# Side-chain swaps in a minibinder against CsgC

The target is the curli assembly protein CsgC from Hymenobacter psychrotolerans.

Target sequence: MALKLFLGLIMASLFQGVPKAQLPCQASIIFQQPEAGQLSVQAQCQNNTAAEFRIRYDMVQEKQGPSGSTSNRQSGWATVGAGQRKILSSIRLSMQPADAYSVQLRIFDQQGQLVAQDSLVRPAR

Starting minibinder: DELRRRLRSIVERDNEDDMIQAGFLYAQLMRRSGRPSEDAGAGDSWEEIKRAAAELLAELEAEAQ

Predicted structure:
């Protein structure tokens, strides 16, 4: 049994005091503004291990407001090299300050286990 | 780190065209620093967003030493 990661993730280890196991990768949502009134939203995975791995990702987003209502889901498979930072997908959408927006990125391993996630909720103004 | 650098650069450039990106970076940095997500909206105007961003950056610098 692999005690180091599972004990820290599943149960607090009383002996070592480690709060949670670090995940093998890090999910990030990257926001950029390529031009006025437009937003670029990218899904990124950083492989923190010394081994290449294959993942499945799912990014769900929702916008509602003056520029319109839209929802979008992007998913797929990717192979991320050891130590690699990889862009999994990208979308560009219209955006105004008053628009409400939410996005969630989830990354799963080949066994279907969630290994990383990131999210953002921006309420309407 | 990178979110702080990006947001600080936007505030320093003081260009209203960056308003949307500034709002999203502010919200991201609020979440990453453990602040309530409902406060992720910095305001409806460039001046409000700029002020909120500058205040957040100053708070985070003070916490980092």

All structures and changes in binding described here are computed predictions, with no measurement to confirm them.

## Q21D

Binder Gln21, in helix 2, rests against target Gln32 and Gln33 and hydrogen-bonds with Gln33. What happens when it becomes aspartate?

The variant ranks far worse than the starting design, which remains the incumbent. The model finds no reliable placement for it. Aspartate may be too short to reach the Gln33 backbone, and its negative charge may also count against it.

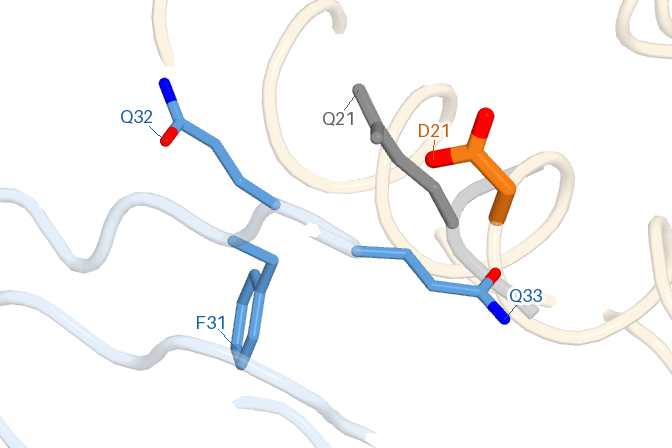
Q21D near target Phe31, Gln32 and Gln33, with the old side chain gray, the new one orange and target residues blue. The close-ups each come from a single predicted structure, whose polar contacts are dashed; the text counts only contacts that most of the models share.

## G41E

Gly41 lies in a binder loop, where its backbone hydrogen-bonds to target Arg125. How does glutamate fare there?

The predicted effect is positive, and G41E is carried forward. Glu41 lies against target Arg122, Pro123 and Arg125 and forms salt bridges with the arginines. An acidic side chain plausibly suits this positively charged end of the target.

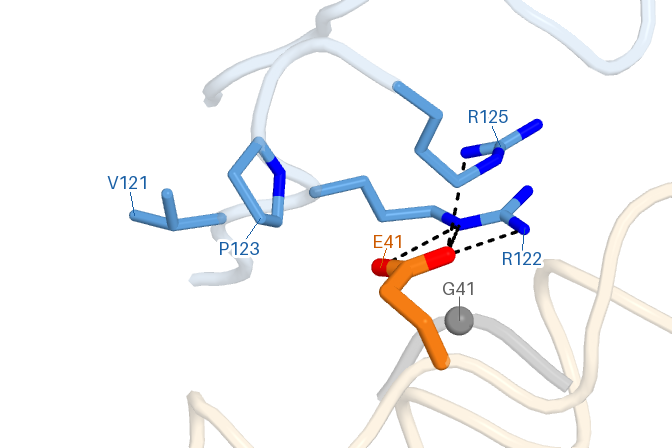
G41E beside target Val121, Arg122, Pro123 and Arg125.

## Q21E with G41E

Binder Gln21 still contacts target Gln32 and Gln33. What does glutamate, similar in shape but charged, do in its place?

By the model, this variant is much less likely to bind than the incumbent. No dependable complex emerges. Since side-chain length is preserved, the likely cost in this design is the added charge or the lost amide hydrogen-bond donor.

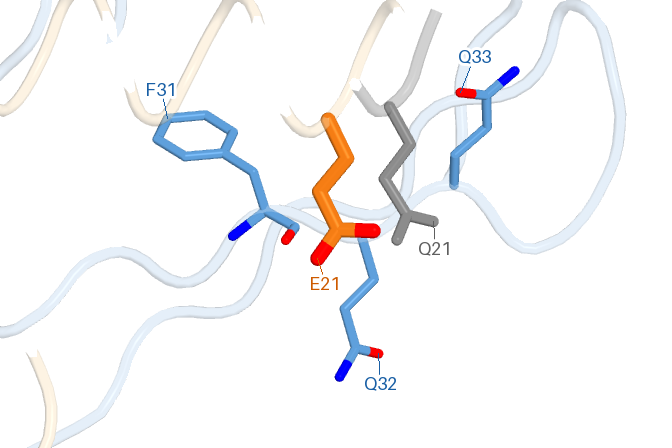
Q21E beside target Phe31, Gln32 and Gln33.

## R31Q

From helix 2, binder Arg31 leans on target Ser119 and hydrogen-bonds to its backbone and side chain. Can glutamine do the same job?

The swap has a strongly negative predicted effect, leaving the binder's position uncertain. Glutamine can donate hydrogen bonds, but it probably lacks the reach to replace arginine here, and it removes a positive charge near target Asp118.

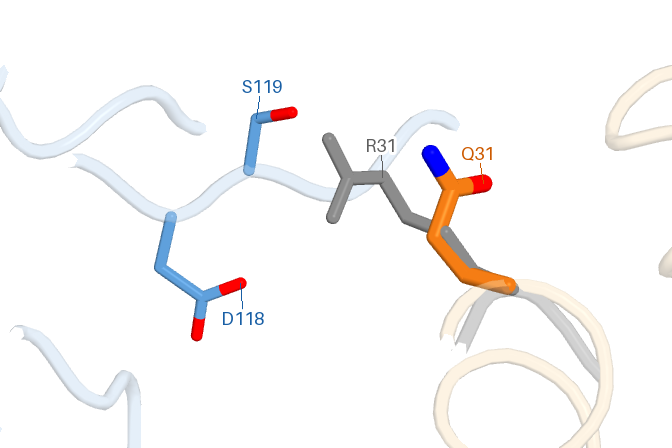
R31Q laid onto the earlier design's pose, with target Asp118 and Ser119.

## Q28H

Binder Gln28, in helix 2, hydrogen-bonds to the backbone of target Ile29 and sits against target Phe31. How does histidine compare?

It ranks far worse, and the model cannot settle on a bound arrangement. A rigid ring may be unable to meet the target strand's backbone at the distance and angle that a flexible amide can.

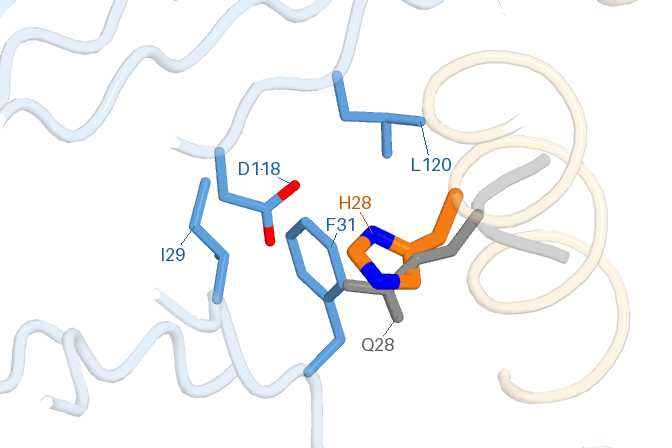
Q28H superposed on the earlier design's pose, with target Ile29, Phe31, Asp118 and Leu120.

## D44K

Asp44, in the binder loop that carries Glu41, forms a salt bridge with target Arg125. What follows from reversing its charge with lysine?

The variant is more likely to bind, by the model, so the incumbent now carries G41E and D44K. Lys44 itself only grazes target Pro97 and Arg125, but its neighbours gain contacts. Binder Ala42 settles against target Ala98 and makes a backbone-to-backbone hydrogen bond with target Pro123, while binder Gly43 bonds in the same way to target Pro97. Binder Glu41 gives up its packing and salt bridge with target Arg122. The gain seems to come from a repositioned loop whose backbone contacts outweigh the lost charge pairs.

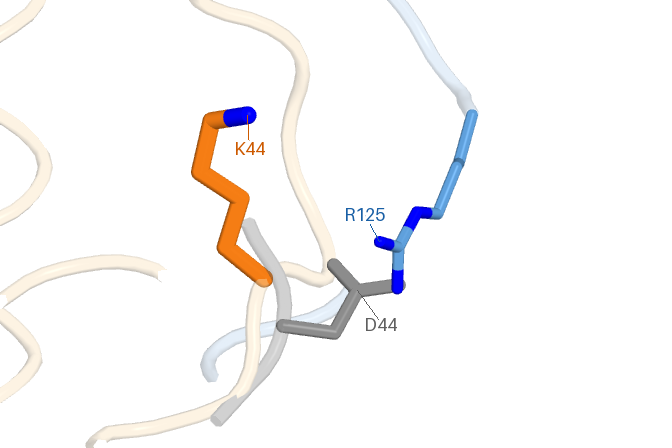
D44K with target Arg125.

## D18Y with G41E and D44K

Binder Asp18, in the loop before helix 2, only brushes target Gln33. What is the effect of tyrosine here?

The predicted effect is strongly negative. The binder adopts a different pose, in which Tyr18 has no consistent contact with the target. The faint original contact does not explain so large a change.

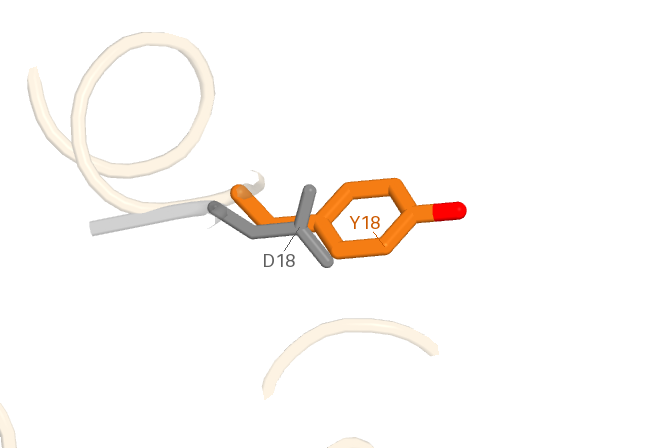
D18Y with the old binder laid onto the new pose and no target residue close enough to draw.

## Q21E with G41E and D44K

Binder Gln21 continues to lie against target Gln32 and Gln33, hydrogen-bonding with the latter. How does glutamate fare now that the binder has Lys44?

This time it ranks better, and Q21E joins the incumbent. Glu21 keeps the same contacts as glutamine, so these do not account for the gain. The only difference from the earlier Q21E variant is D44K, which may offset the added negative charge or anchor the binder well enough to accommodate it. A swap's value can depend on a residue far away in the sequence.

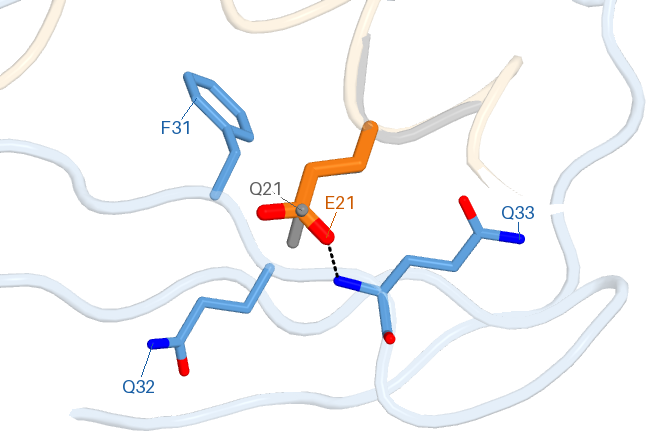
Q21E next to target Phe31, Gln32 and Gln33.

## M19E

Early in helix 2, binder Met19 rests on target Pro97. What does a swap to glutamate bring?

The model makes this variant much less likely to bind and gives it no trustworthy placement. Proline's nonpolar ring presumably suits methionine better than a carboxylate, which is costly to withdraw from water.

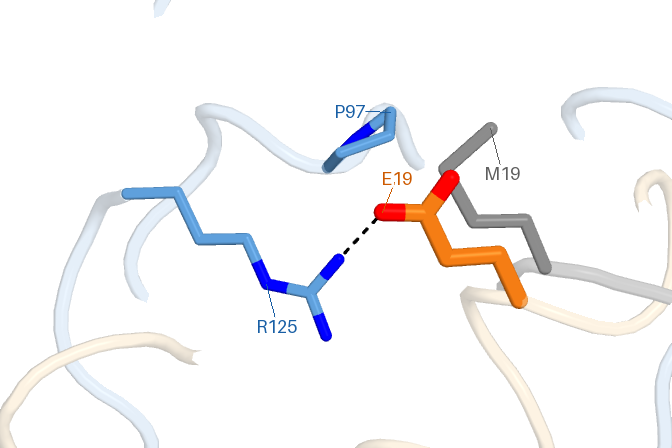
M19E with target Pro97 and Arg125.

## G23Y

Binder Gly23, in helix 2, makes only glancing contact with target Arg122. What happens when tyrosine occupies this position?

The variant ranks far worse. Tyr23 does reach target Pro97 and Arg122, but binder Ala27 loses its packing against target Leu120 and Arg122, and binder Glu41 comes away from target Pro123. The ring appears to act as a wedge, making its own contacts at the expense of others.

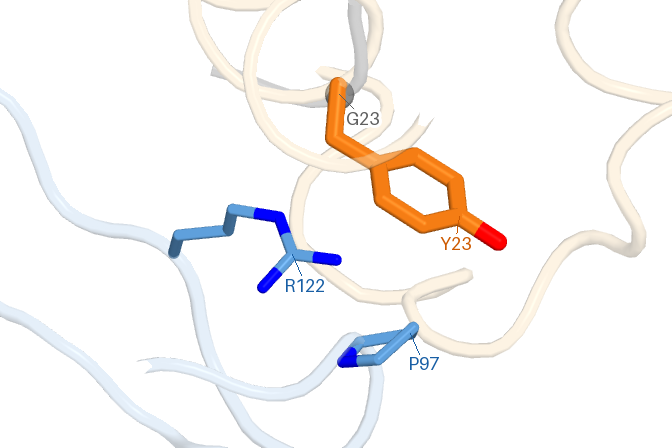
G23Y with target Pro97 and Arg122.

## D18Y with Q21E, G41E and D44K

Binder Asp18 still scarcely meets target Gln33. How does tyrosine do with Glu21 present in the binder?

The predicted effect is about neutral, and the incumbent keeps Asp18. Tyr18 also just skims Gln33, apparently adding nothing to the interface. Its earlier penalty thus depends on the rest of the binder.

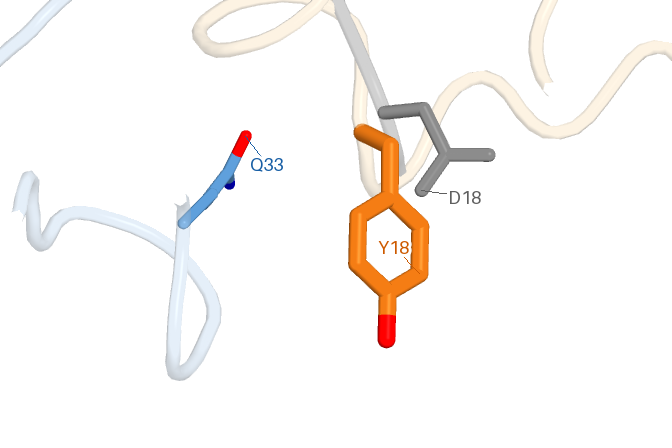
D18Y beside target Gln33.

## S37L

Ser37, in the binder loop after helix 2, lightly touches target Val121 and Pro123. How does leucine fare beside these nonpolar residues?

It ranks far worse, with no convincing bound structure. Such slight contacts offer little explanation, though the loop may need a small or polar residue to hold its shape.

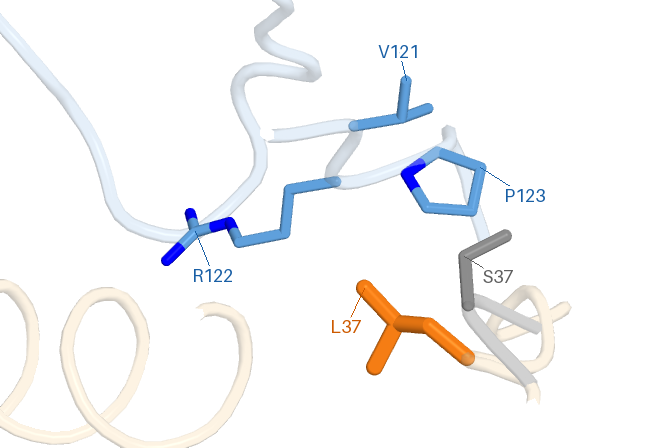
S37L laid onto the earlier design's pose, with target Val121, Arg122 and Pro123.

## Q28V

Binder Gln28 combines a hydrogen bond to the backbone of target Ile29 with packing against target Phe31. What if valine replaces it?

The predicted effect is large and negative, and the complex becomes uncertain. Valine's short side chain cannot hydrogen-bond and is less at home in a helix. Together with Q28H, this suggests that the site needs both glutamine's reach and its amide.

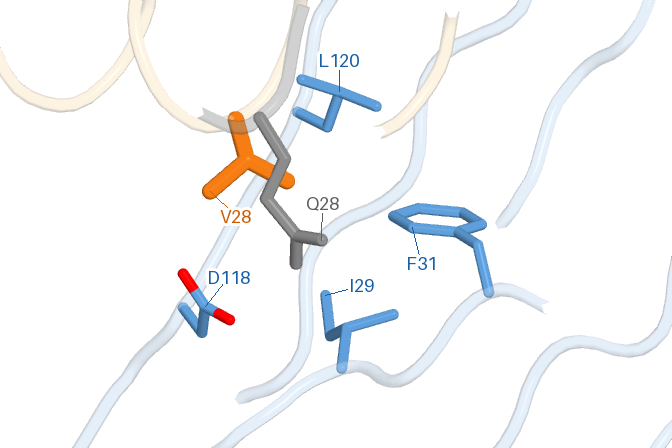
Q28V superposed on the earlier design's pose, with target Ile29, Phe31, Asp118 and Leu120.

## E21Y

Binder Glu21 lies along target Gln32 and Gln33 and hydrogen-bonds with Gln33. How does tyrosine compare?

By the model, binding is much less likely, and no reliable pose is found. Although tyrosine has a hydroxyl, its bulky ring probably cannot position that group to meet the Gln33 backbone.

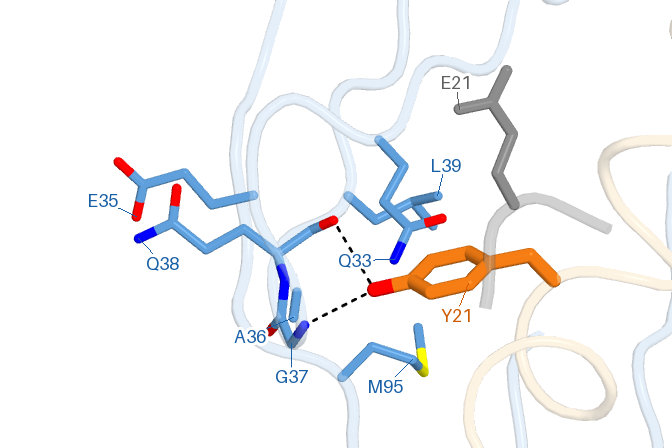
E21Y with target residues including Gln33, Gly37, Leu39 and Met95.

## G23K

Binder Gly23 sits at the very edge of contact with target Arg122. What does a long, flexible lysine do here?

This variant ranks far worse. Lys23 brings a positive charge close to Arg122. Binder Glu38 gains contact with target Val121 and binder Glu41 regains its packing and salt bridge with Arg122, but the Ala27 and Glu41 contacts lost with G23Y disappear again. That shared loss points to bulk as the main problem, perhaps compounded by repulsion.

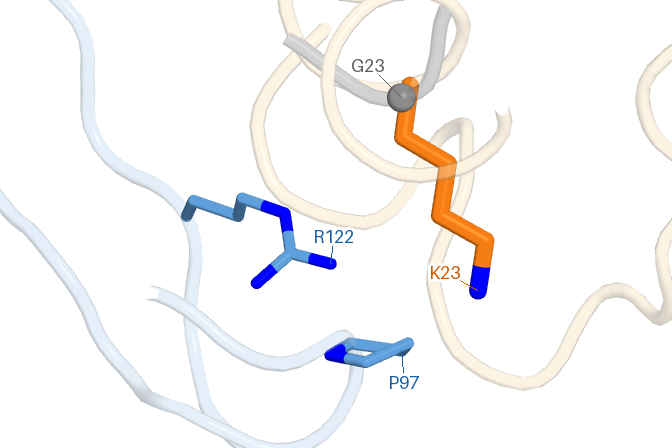
G23K with target Pro97 and Arg122.

## A40Y

The binder's loop residue Ala40 has marginal contact with target Arg122 and Pro123. What comes of enlarging it to tyrosine?

The predicted effect is strongly negative, with no well-defined docking. The contacts do not reveal why, but a large ring might disturb the adjoining stretch of loop that meets the target.

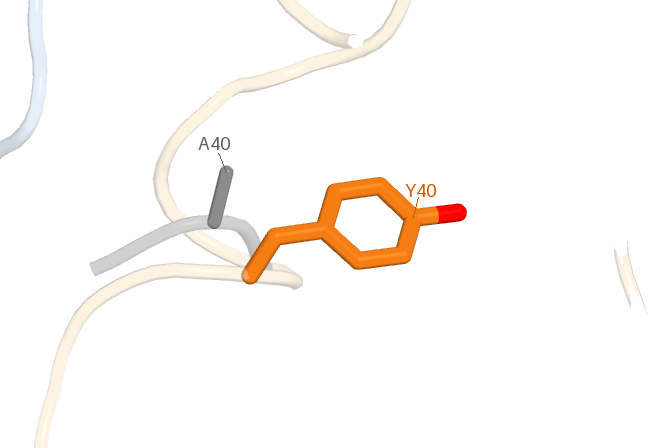
A40Y laid onto the earlier design's pose, with no target residue near enough to draw.

## E21F

Binder Glu21 contacts target Gln32 and Gln33, its side chain bonding to the Gln33 backbone. How does phenylalanine fare in that place?

It ranks far worse and leaves the model unsure where the binder sits. Phenylalanine cannot make the side-chain hydrogen bond, and the matching tyrosine result suggests that aromatic bulk fits poorly here.

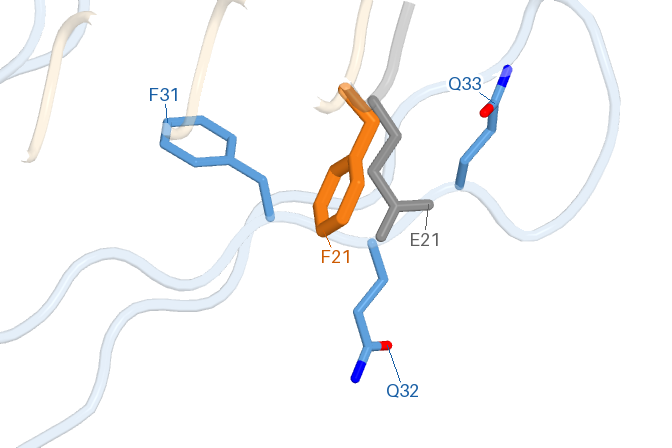
E21F beside target Phe31, Gln32 and Gln33.

## R6V

Binder Arg6 reaches from helix 1 to hydrogen-bond with the backbone of target Phe31. What is the effect of valine?

The variant is far less likely to bind, by the model, and has no dependable placement. Valine can neither span that distance nor donate a side-chain hydrogen bond, so helix 1 probably loses its tie to the target.

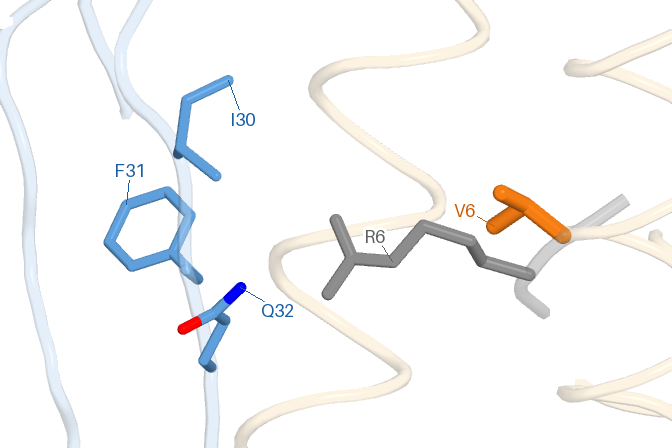
R6V with target Ile30, Phe31 and Gln32.

## Q21E, G41E and D44K together

The best design carries these three swaps, ranks far better than the start and has a confidently predicted interface.

Final sequence: DELRRRLRSIVERDNEDDMIEAGFLYAQLMRRSGRPSEDAEAGKSWEEIKRAAAELLAELEAEAQ

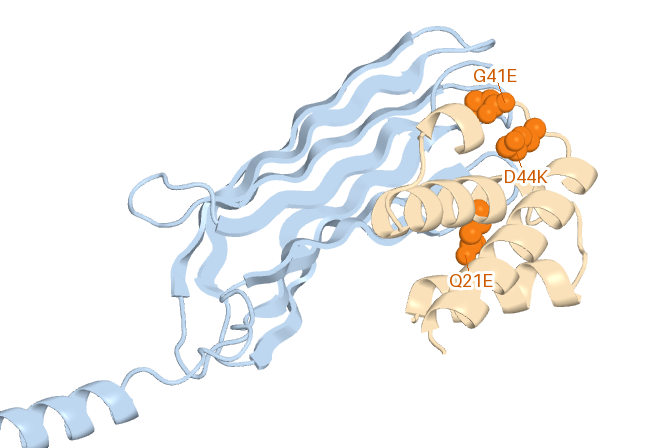
The whole final complex, with the target pale blue, the binder pale orange and side chains that differ from the start as orange spheres.

The predictions favor a binder that lays a nonpolar helix face on CsgC. Binder Phe24 sits among target Phe31, Leu39, Met95, Tyr101, Leu120 and Arg122, while binder Ile20 covers target Met95 to Pro97, though neither position is tested by a swap. On the same helix, methionine is preferred to glutamate at 19, and glycine at 23 appears to let Ala27 lie close to the target.

Around that face, the model favors long polar side chains that reach the target's backbone: binder Arg6 to Phe31, Glu21 to Gln33, Gln28 to Ile29 and Arg31 to Ser119. Glutamate outranks glutamine at 21 only once D44K is present. Salt bridges also join binder Arg32 to target Asp118 and binder Glu48 to target Arg125. In the binder's loop, the favored pair is Glu41 and Lys44, with which the backbone of Ala42 and Gly43 bonds to target Pro123 and Pro97.

The predictions argue against shortening the binder's polar anchors, putting aromatic rings at 21, or adding bulk at 23, 37 and 40, even though those small residues hardly contact the target.